# Reading a minibinder interface, step by step

The surface this minibinder covers is a patchwork of strands and loops, where nonpolar side chains lie beside positively charged ones. It belongs to a peptidase C39-like domain-containing protein from Inquilinus limosus.

Target sequence: MKGANMTIYAVDDRFAIEPQADLALCWASTVKAVAGYMGEKVDSQETLANAYKNKTDGNDVRKVLQQEYGIDSNILLDWRKQSESSADDAMIQDLELNLKYHLDKPLLCGLTAANFNRIDNKPYRHATLIIGYDDVTQQVTIADPAQKNDPKLKVASRDLVRGFMYMKKSGLGPQASQRITSDSDNLLLKIYMLVEFDKKATP

Starting binder, 73 residues: MSKLRPLTPDDEEIVELIAKHYPSDDAIIGAEVMFEFGFNRDEIRAFMERKGQPPDAFDDEKYEKEAEKLFSW

Structure prediction before any mutation:
Amino acid sequence: MKGANMTIYAVDDRFAIEPQADLALCWASTVKAVAGYMGEKVDSQETLANAYKNKTDGNDVRKVLQQEYGIDSNILLDWRKQSESSADDAMIQDLELNLKYHLDKPLLCGLTAANFNRIDNKPYRHATLIIGYDDVTQQVTIADPAQKNDPKLKVASRDLVRGFMYMKKSGLGPQASQRITSDSDNLLLKIYMLVEFDKKATP
Amino acid sequence: MSKLRPLTPDDEEIVELIAKHYPSDDAIIGAEVMFEFGFNRDEIRAFMERKGQPPDAFDDEKYEKEAEKLFSW
Repeated sequence: MKGANMTIYAVDDRFAIEPQADLALCWASTVKAVAGYMGEKVDSQETLANAYKNKTDGNDVRKVLQQEYGIDSNILLDWRKQSESSADDAMIQDLELNLKYHLDKPLLCGLTAANFNRIDNKPYRHATLIIGYDDVTQQVTIADPAQKNDPKLKVASRDLVRGFMYMKKSGLGPQASQRITSDSDNLLLKIYMLVEFDKKATP
Repeated sequence: MSKLRPLTPDDEEIVELIAKHYPSDDAIIGAEVMFEFGFNRDEIRAFMERKGQPPDAFDDEKYEKEAEKLFSW
């Protein structure tokens, strides 16, 4: 059984992502990582940011990839429109199935975020990429452009669907110290959308 | 009487975290977070009541339409 023979699903080791160059540039880093993986010569994050400085769609990774690089996309899962019946277990199964089928390339992992460092902070959308899935442990590897020192995050698929937080660790080190002083140390997050990108066929 | 679904331990922890970080004056923002994290109307009404705000002050249909427009891809 071809798909069922694998326990580790991951994008090719050539995958690379730069940390976001500025607080508001998770979309630019994400665009650059996807386009680069697809073989495009990619613009700098600053060039992309300048091109979209006064446009409302600069935060739309799908639209930017299509407009700048001709990279199409398909929404695999969209949880903004789920009914509350048959809730978490079905959504977890759907997520895991799509990861097994589609991780030949990075997948957009749209997160809803609430930042508890600030009073009055509204929920917002945060763009990340799923680059791996371990079917033995149900651990998802996420490339998060907001993580300056360690862009890779491991999250159980169950927690991606139900909600998770970045937690302060008891041990101290340079990464632990930075997490204490950053907004990401107090984020509540969950997946709301999973998107695949189409292989480009440009003569 | 409204019906409440049982909260899982994770759900109860999420609600307490939201309640801790959004005081009464910001209860509407707390309700938006609860909505985004999958809590139903009765749970959101209970949260508003707990904060001393009108139970129906959060209009989830209006919020959903506004959020859909802002986050369409």

All structures and binding effects here are computed, and none has been tested by experiment. Each step makes substitutions in the binder and is compared with the running best, initially the starting design.

## 1. Glu36Ala+Phe71Asp

What follows from shortening a glutamate in helix 2 and placing an acid in the C-terminal tail?

Prediction: The pair is predicted to diminish binding. Binder Glu36 packs on target Thr112 and Pro123 and forms a salt bridge with Arg125, whereas alanine keeps only Pro123. Binder Asp71 exchanges packing on target Arg125 for bonds to Arg80 and Lys81, and the pose shifts. Losing both holds on Arg125 may outweigh the new contacts.

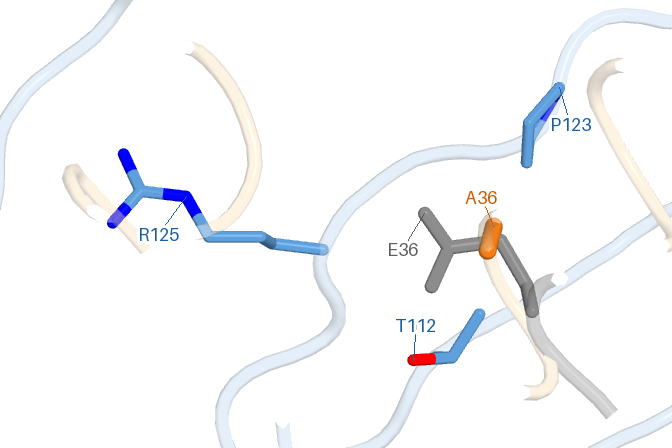
Glu36Ala beside target Thr112, Pro123 and Arg125, with the old side chain gray, the new one orange and target residues blue. In every panel, a dashed line is a polar contact in that particular model; some don't hold up in repeat predictions, and the text doesn't count them.

## 2. Leu17Arg+Phe37Lys+Phe71Ala

How does the binder fare with positive charges in helices 1 and 2 and a smaller tail residue?

Prediction: It is predicted to bind far more weakly, and no reliable pose emerges. In the running best, binder Leu17 rests on target Phe116 and Met165, and binder Phe37 on Leu188, Leu189 and Lys190. Burying charges at these largely nonpolar sites is probably costly, and alanine also removes the ring that meets target Arg125.

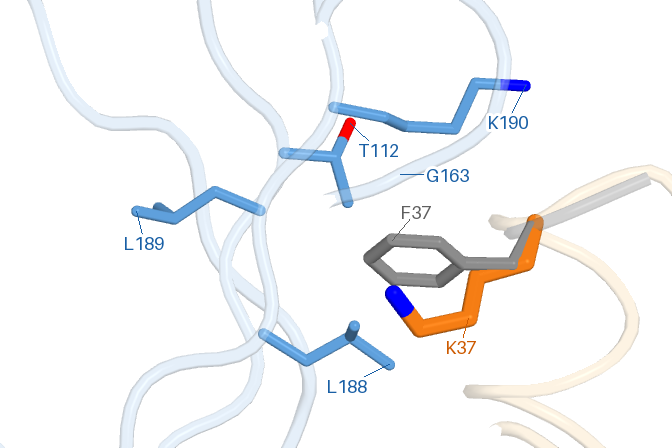
Phe37Lys overlaid on the starting pose, near target Leu188, Leu189 and Lys190.

## 3. Asp10Glu+Glu32Leu+Phe71Leu

What about a longer acid in helix 1, with leucines in helix 2 and the tail?

Prediction: This set is predicted to be deleterious. The salt bridge from binder Asp10 to target Arg158 fades to a glancing contact, suggesting that reach matters as well as charge. Binder Leu32 keeps target Pro123 but cannot pair with Lys122, while binder Leu71 still packs on target Arg125 in a shifted pose.

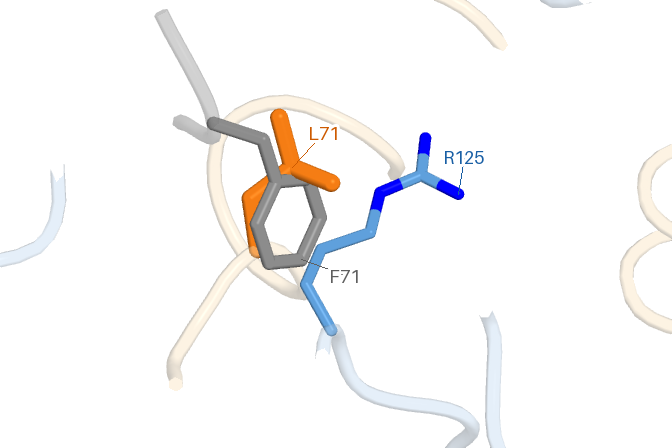
Phe71Leu beside target Arg125, with the earlier binder overlaid on the new pose.

## 4. Glu36Gln+Glu64Tyr+Phe71Ile

What happens when helices 2 and 4 each lose a charge and the tail gains a branched side chain?

Prediction: The changes are predicted to diminish binding. Binder Tyr64 gains contacts with target Lys81 and Gln82, but binder Gln36 loses the Arg125 salt bridge, and binder Ile71 only grazes the target. As the pose shifts, binder Asp10 also leaves target Arg158. Together with step 1, this suggests that charge matters at position 36.

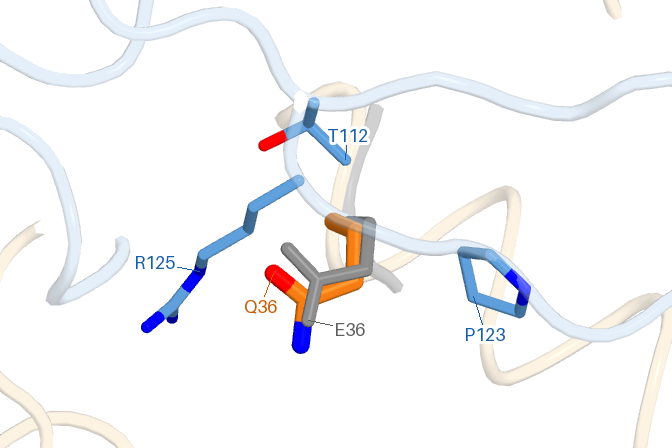
Glu36Gln with target Thr112, Pro123 and Arg125.

## 5. Leu17Pro+Glu32Asp+Phe71Trp

What is the effect of proline in helix 1, a shorter acid in helix 2 and a larger tail ring?

Prediction: The combination is predicted to be strongly deleterious, with no dependable pose. Proline lacks the amide hydrogen that a helix needs, so it may distort the segment facing target Phe116 and Met165. The other two substitutions could contribute by disturbing contacts with target Lys122 and Arg125.

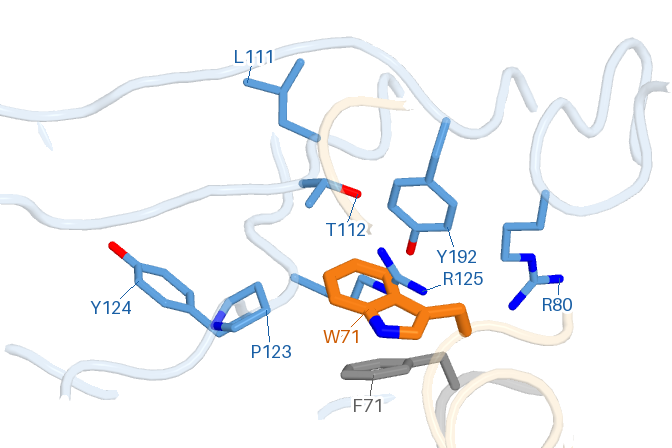
Phe71Trp overlaid on the starting pose, near target Arg80, Arg125 and Tyr192.

## 6. Phe for His in helix 1, His for Tyr in helix 4

What comes of exchanging these rings in His21Phe+Tyr63His?

Prediction: The variant is predicted to bind more weakly. Binder Phe21 packs on target Phe116 as histidine does, and binder position 63 loses only a marginal contact with target Pro123. The pose shifts, but the contacts offer no clear explanation.

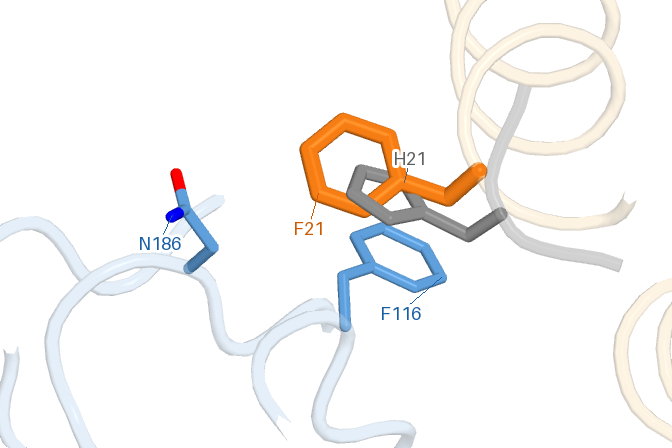
His21Phe beside target Phe116 and Asn186.

## 7. Ile14Met+Glu32Val+Phe37His

How do methionine in helix 1 and valine and histidine in helix 2 affect the fit?

Prediction: They are predicted to diminish binding. Binder Met14 packs on target Leu188, and binder His37 keeps the phenylalanine's partners while adding Thr112. However, binder Val32 makes no lasting contact, and the shifted pose breaks the bridge from binder Asp10 to target Arg158. These losses may outweigh the added packing.

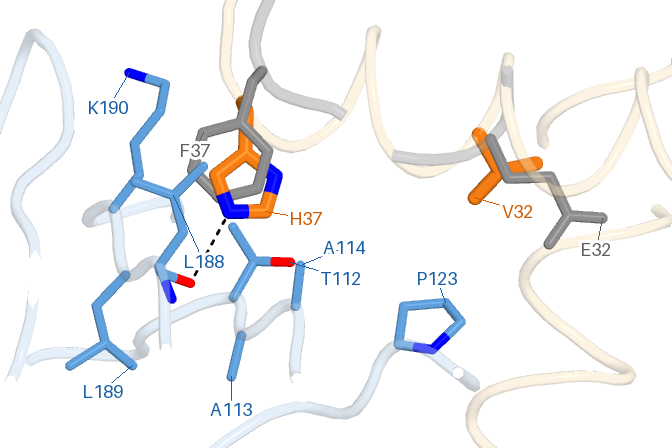
Phe37His+Glu32Val near target Pro123, Leu188, Leu189 and Lys190.

## 8. Val33Tyr+Trp73Gln

What if helix 2 gains a ring and the last residue gives one up?

Prediction: The pair is predicted to diminish binding sharply, leaving the pose uncertain. Binder Val33 fits against target Ala114 and Pro123, where tyrosine may be too large. Binder Trp73 packs on target Asp60 and Val61 and hydrogen-bonds to Tyr192, and glutamine offers much less packing surface. Either change could be responsible.

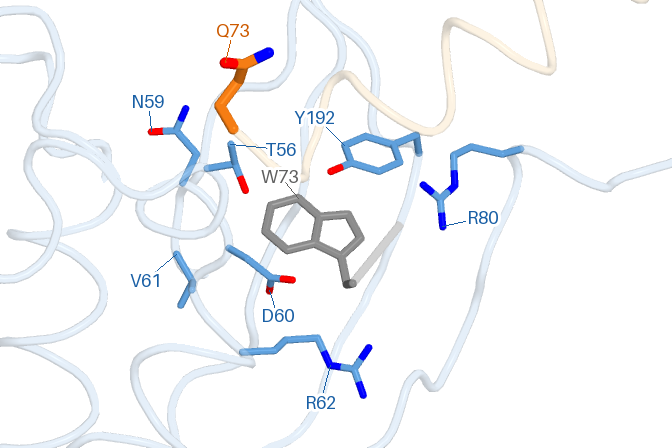
Trp73Gln overlaid on the starting pose, near target Asp60, Val61 and Tyr192.

## 9. Leu17Asn+Ile29Trp+Glu32Asp

What results from an amide in helix 1, with a bulky ring and a shorter acid in helix 2?

Prediction: This binder is predicted to bind much more weakly and cannot be placed with confidence. Asparagine is probably too polar for target Phe116 and Met165. Tryptophan may crowd target Asn121 and Lys122, where binder Ile29 sits, and aspartate may fall short of Lys122.

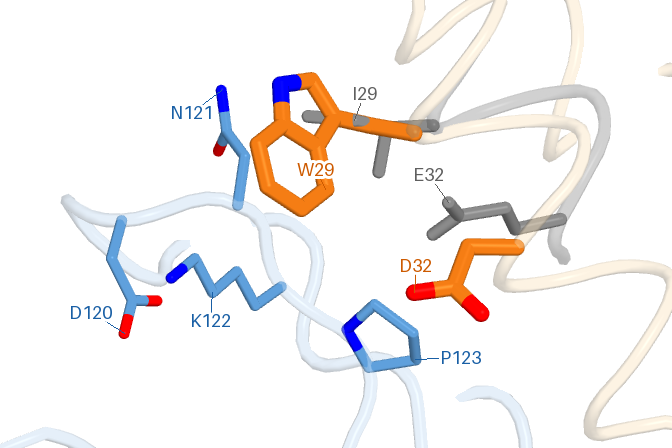
Ile29Trp+Glu32Asp beside target Asn121, Lys122 and Pro123.

## 10. Asp26Arg+Glu32Val+Phe37Tyr

How does a charge reversal in the loop before helix 2 combine with valine and tyrosine in that helix?

Prediction: The set is predicted to be deleterious. Binder Arg26 merely brushes target Asp120 and Asn121, and binder Val32 again has no stable partner. Binder Tyr37 adds hydrogen bonds to the target backbone at Thr112 and Leu188, but in a different pose. Extra hydrogen bonds need not mean a better overall fit.

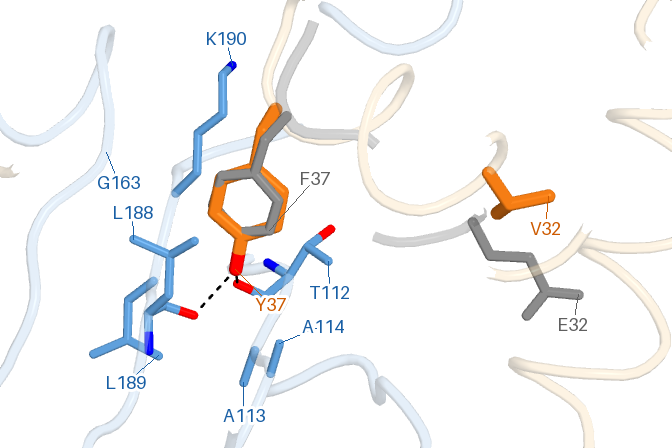
Phe37Tyr+Glu32Val near target Thr112, Leu188, Leu189 and Lys190.

## 11. Leu17Ile+Glu32Met+Phe71Glu

What follows from isoleucine in helix 1, methionine in helix 2 and an acid in the tail?

Prediction: The trio is predicted to boost binding greatly, and it becomes the running best. Binder Ile17 retains target Phe116 and Met165. Binder Met32 keeps target Pro123 without the Lys122 salt bridge, so that bridge appears dispensable.

The tail rearranges. Binder Glu71 now hydrogen-bonds to target Arg125, backbone to backbone, and binder Ala67 bonds to the same arginine. Binder Leu70 packs on target Pro123, while binder Trp73 now lies against target Leu23, Ala24, Arg118 and Tyr124. This seating plausibly explains the gain, although no single substitution can take the credit.

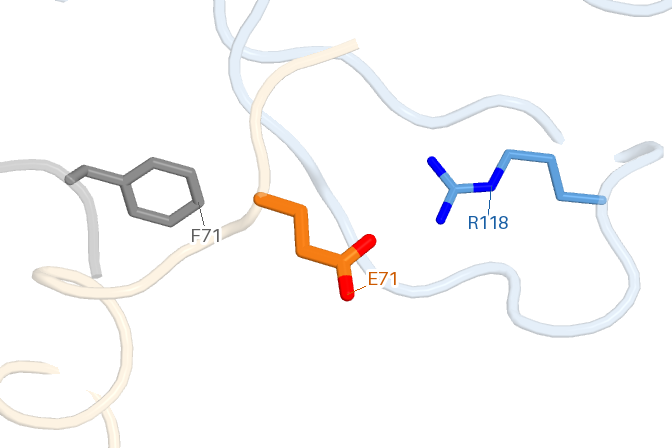
Phe71Glu near target Arg118, with the earlier binder overlaid on the new pose.

## 12. Ala67Ser+Trp73Phe

What do a hydroxyl in helix 4 and a smaller terminal ring do?

Prediction: They are predicted to be beneficial, and both are carried into the running best. Binder Ser67 keeps its backbone bond to target Arg125. Binder Phe73 loses target Ala24 but retains Leu23, Arg118 and Tyr124, along with its backbone's bonds to Arg125 and His126. The smaller ring may fit more comfortably, but the contacts do not establish why the pair helps.

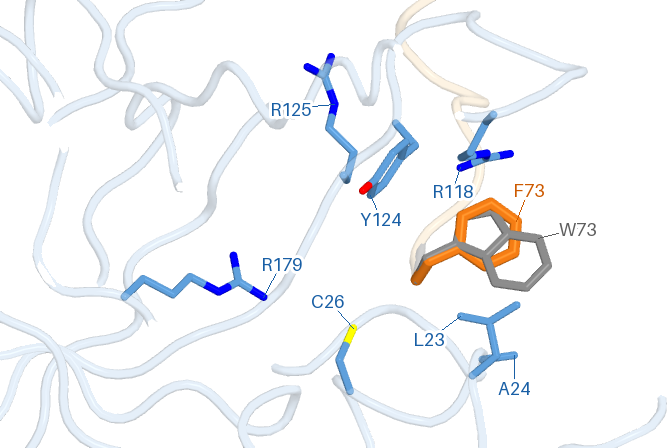
Trp73Phe among target Leu23, Ala24, Arg118, Tyr124 and Arg125.

## 13. Tyr22Met+Phe37Tyr+Phe73Trp

What happens with methionine just after helix 1 and larger rings in helix 2 and the tail?

Prediction: The variant is predicted to bind far more weakly. Binder Met22 still packs on target Phe116 and Asn121 but loses the hydrogen bond to Asn121's backbone. Binder Tyr37 gains bonds to the target backbone yet leaves Gly163, and the shifted pose separates binder Asp10 from target Arg158. Binder Trp73 keeps the same partners, so the other changes may matter more.

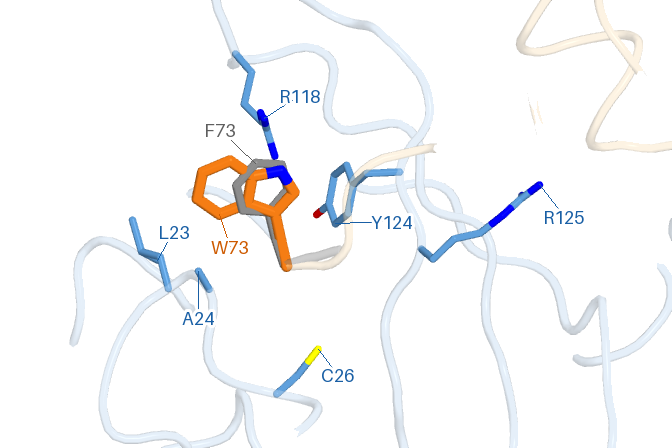
Phe73Trp among target Leu23, Arg118, Tyr124 and Arg125.

## 14. Asp26Gln+Leu70Arg

What is the effect of neutralizing the loop before helix 2 and adding a positive charge to the tail?

Prediction: The pair is predicted to be strongly deleterious. Binder position 26 only skims target Asn121 either way. Binder Leu70 packs on target Pro123 and Arg125, but arginine hardly reaches them, perhaps because like charges repel. The tail moves: binder Glu71 trades its backbone bond for a salt bridge with target Arg80, and binder Phe73 leaves target Leu23 and Tyr124.

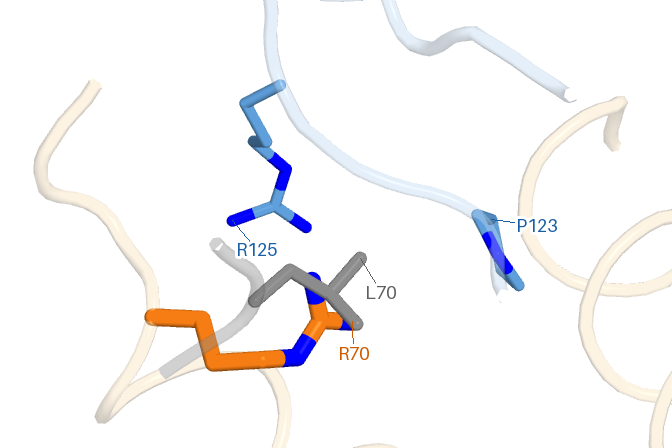
Leu70Arg beside target Pro123 and Arg125.

## 15. Tyr22Phe+Glu36Phe

How does the binder fare with phenylalanine both in the loop after helix 1 and within helix 2?

Prediction: The substitutions are predicted to diminish binding greatly, and no trustworthy pose results. Phenylalanine can make neither binder Tyr22's hydrogen bond to target Asn121 nor binder Glu36's salt bridge with target Arg125. Removing two polar anchors together is a likely cause.

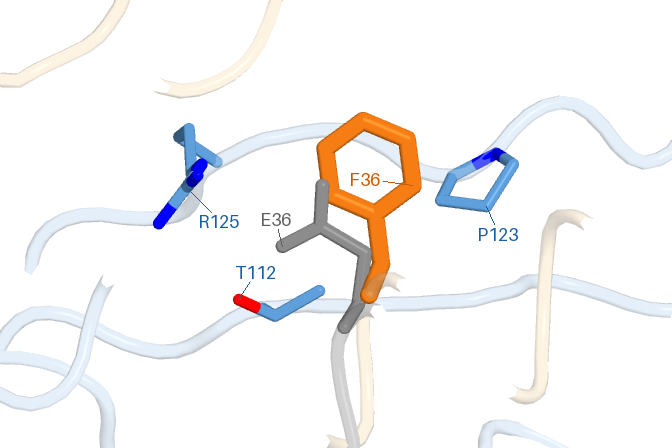
Glu36Phe with target Thr112, Pro123 and Arg125.

## 16. Gly38Ala+Phe39Glu+Glu43Lys

What comes of altering the loop after helix 2 and reversing a charge in helix 3?

Prediction: The result is predicted to bind much more weakly, without a credible pose. None of these binder positions has a lasting target contact, so the interface does not explain the loss. Glycine may permit the turn and phenylalanine may support the binder's core, making damage to the fold one possibility.

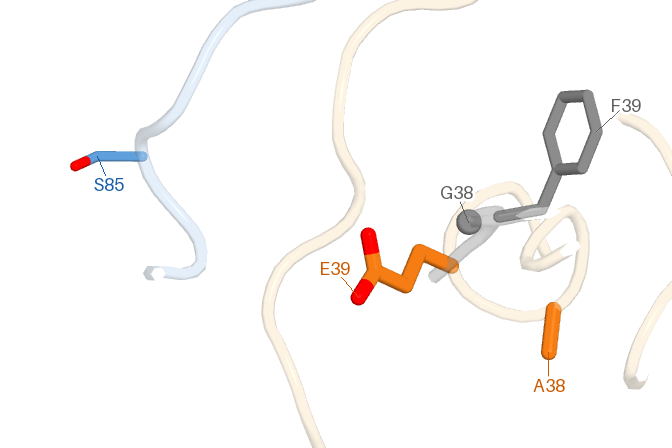
Gly38Ala+Phe39Glu near target Ser85.

## What this target wants

The overall best comes from step 12 and carries Leu17Ile+Glu32Met+Ala67Ser+Phe71Glu+Trp73Phe. It is predicted to bind far more tightly than the starting design, with a confidently modelled interface.

Final binder: MSKLRPLTPDDEEIVEIIAKHYPSDDAIIGAMVMFEFGFNRDEIRAFMERKGQPPDAFDDEKYEKESEKLESF

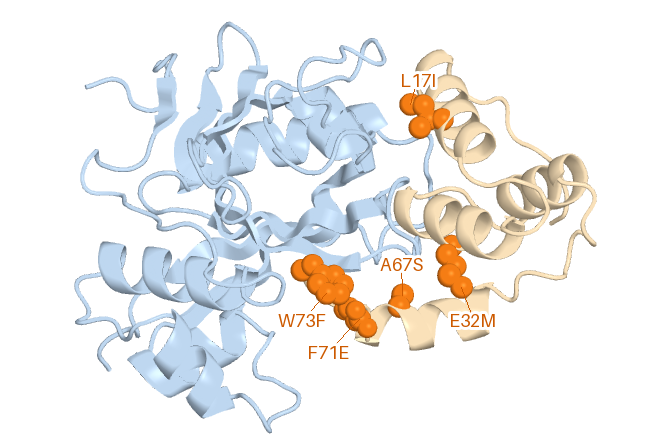
The final complex, with the target pale blue, the binder pale orange and side chains that differ from the start as orange spheres.

Because the substitutions come in groups, preferences at single positions are inferences. The predictions favor nonpolar packing through the middle of the interface: binder Ile17 on target Phe116 and Met165, compact Ile29 and Val33 along the target's Asn121 to Pro123 loop, Met32 on Pro123, and Phe37 on Leu188 to Lys190.

They also favor well-placed polar anchors. Binder Asp10 pairs with target Arg158 and Arg162, binder Glu36 pairs with target Arg125, and binder Tyr22 hydrogen-bonds to target Asn121. The preferred tail runs along target Arg125, held by backbone bonds from binder Ser67, Glu71 and Phe73, with Leu70 and the terminal ring supplying packing.

The predictions argue against polar residues or proline at binder position 17, polar replacements at 37, large rings at 29 and 33, loss of the acid at 36 and positive charge at 70. They also favor leaving the turn after helix 2 intact, even though it makes no steady contact with the target.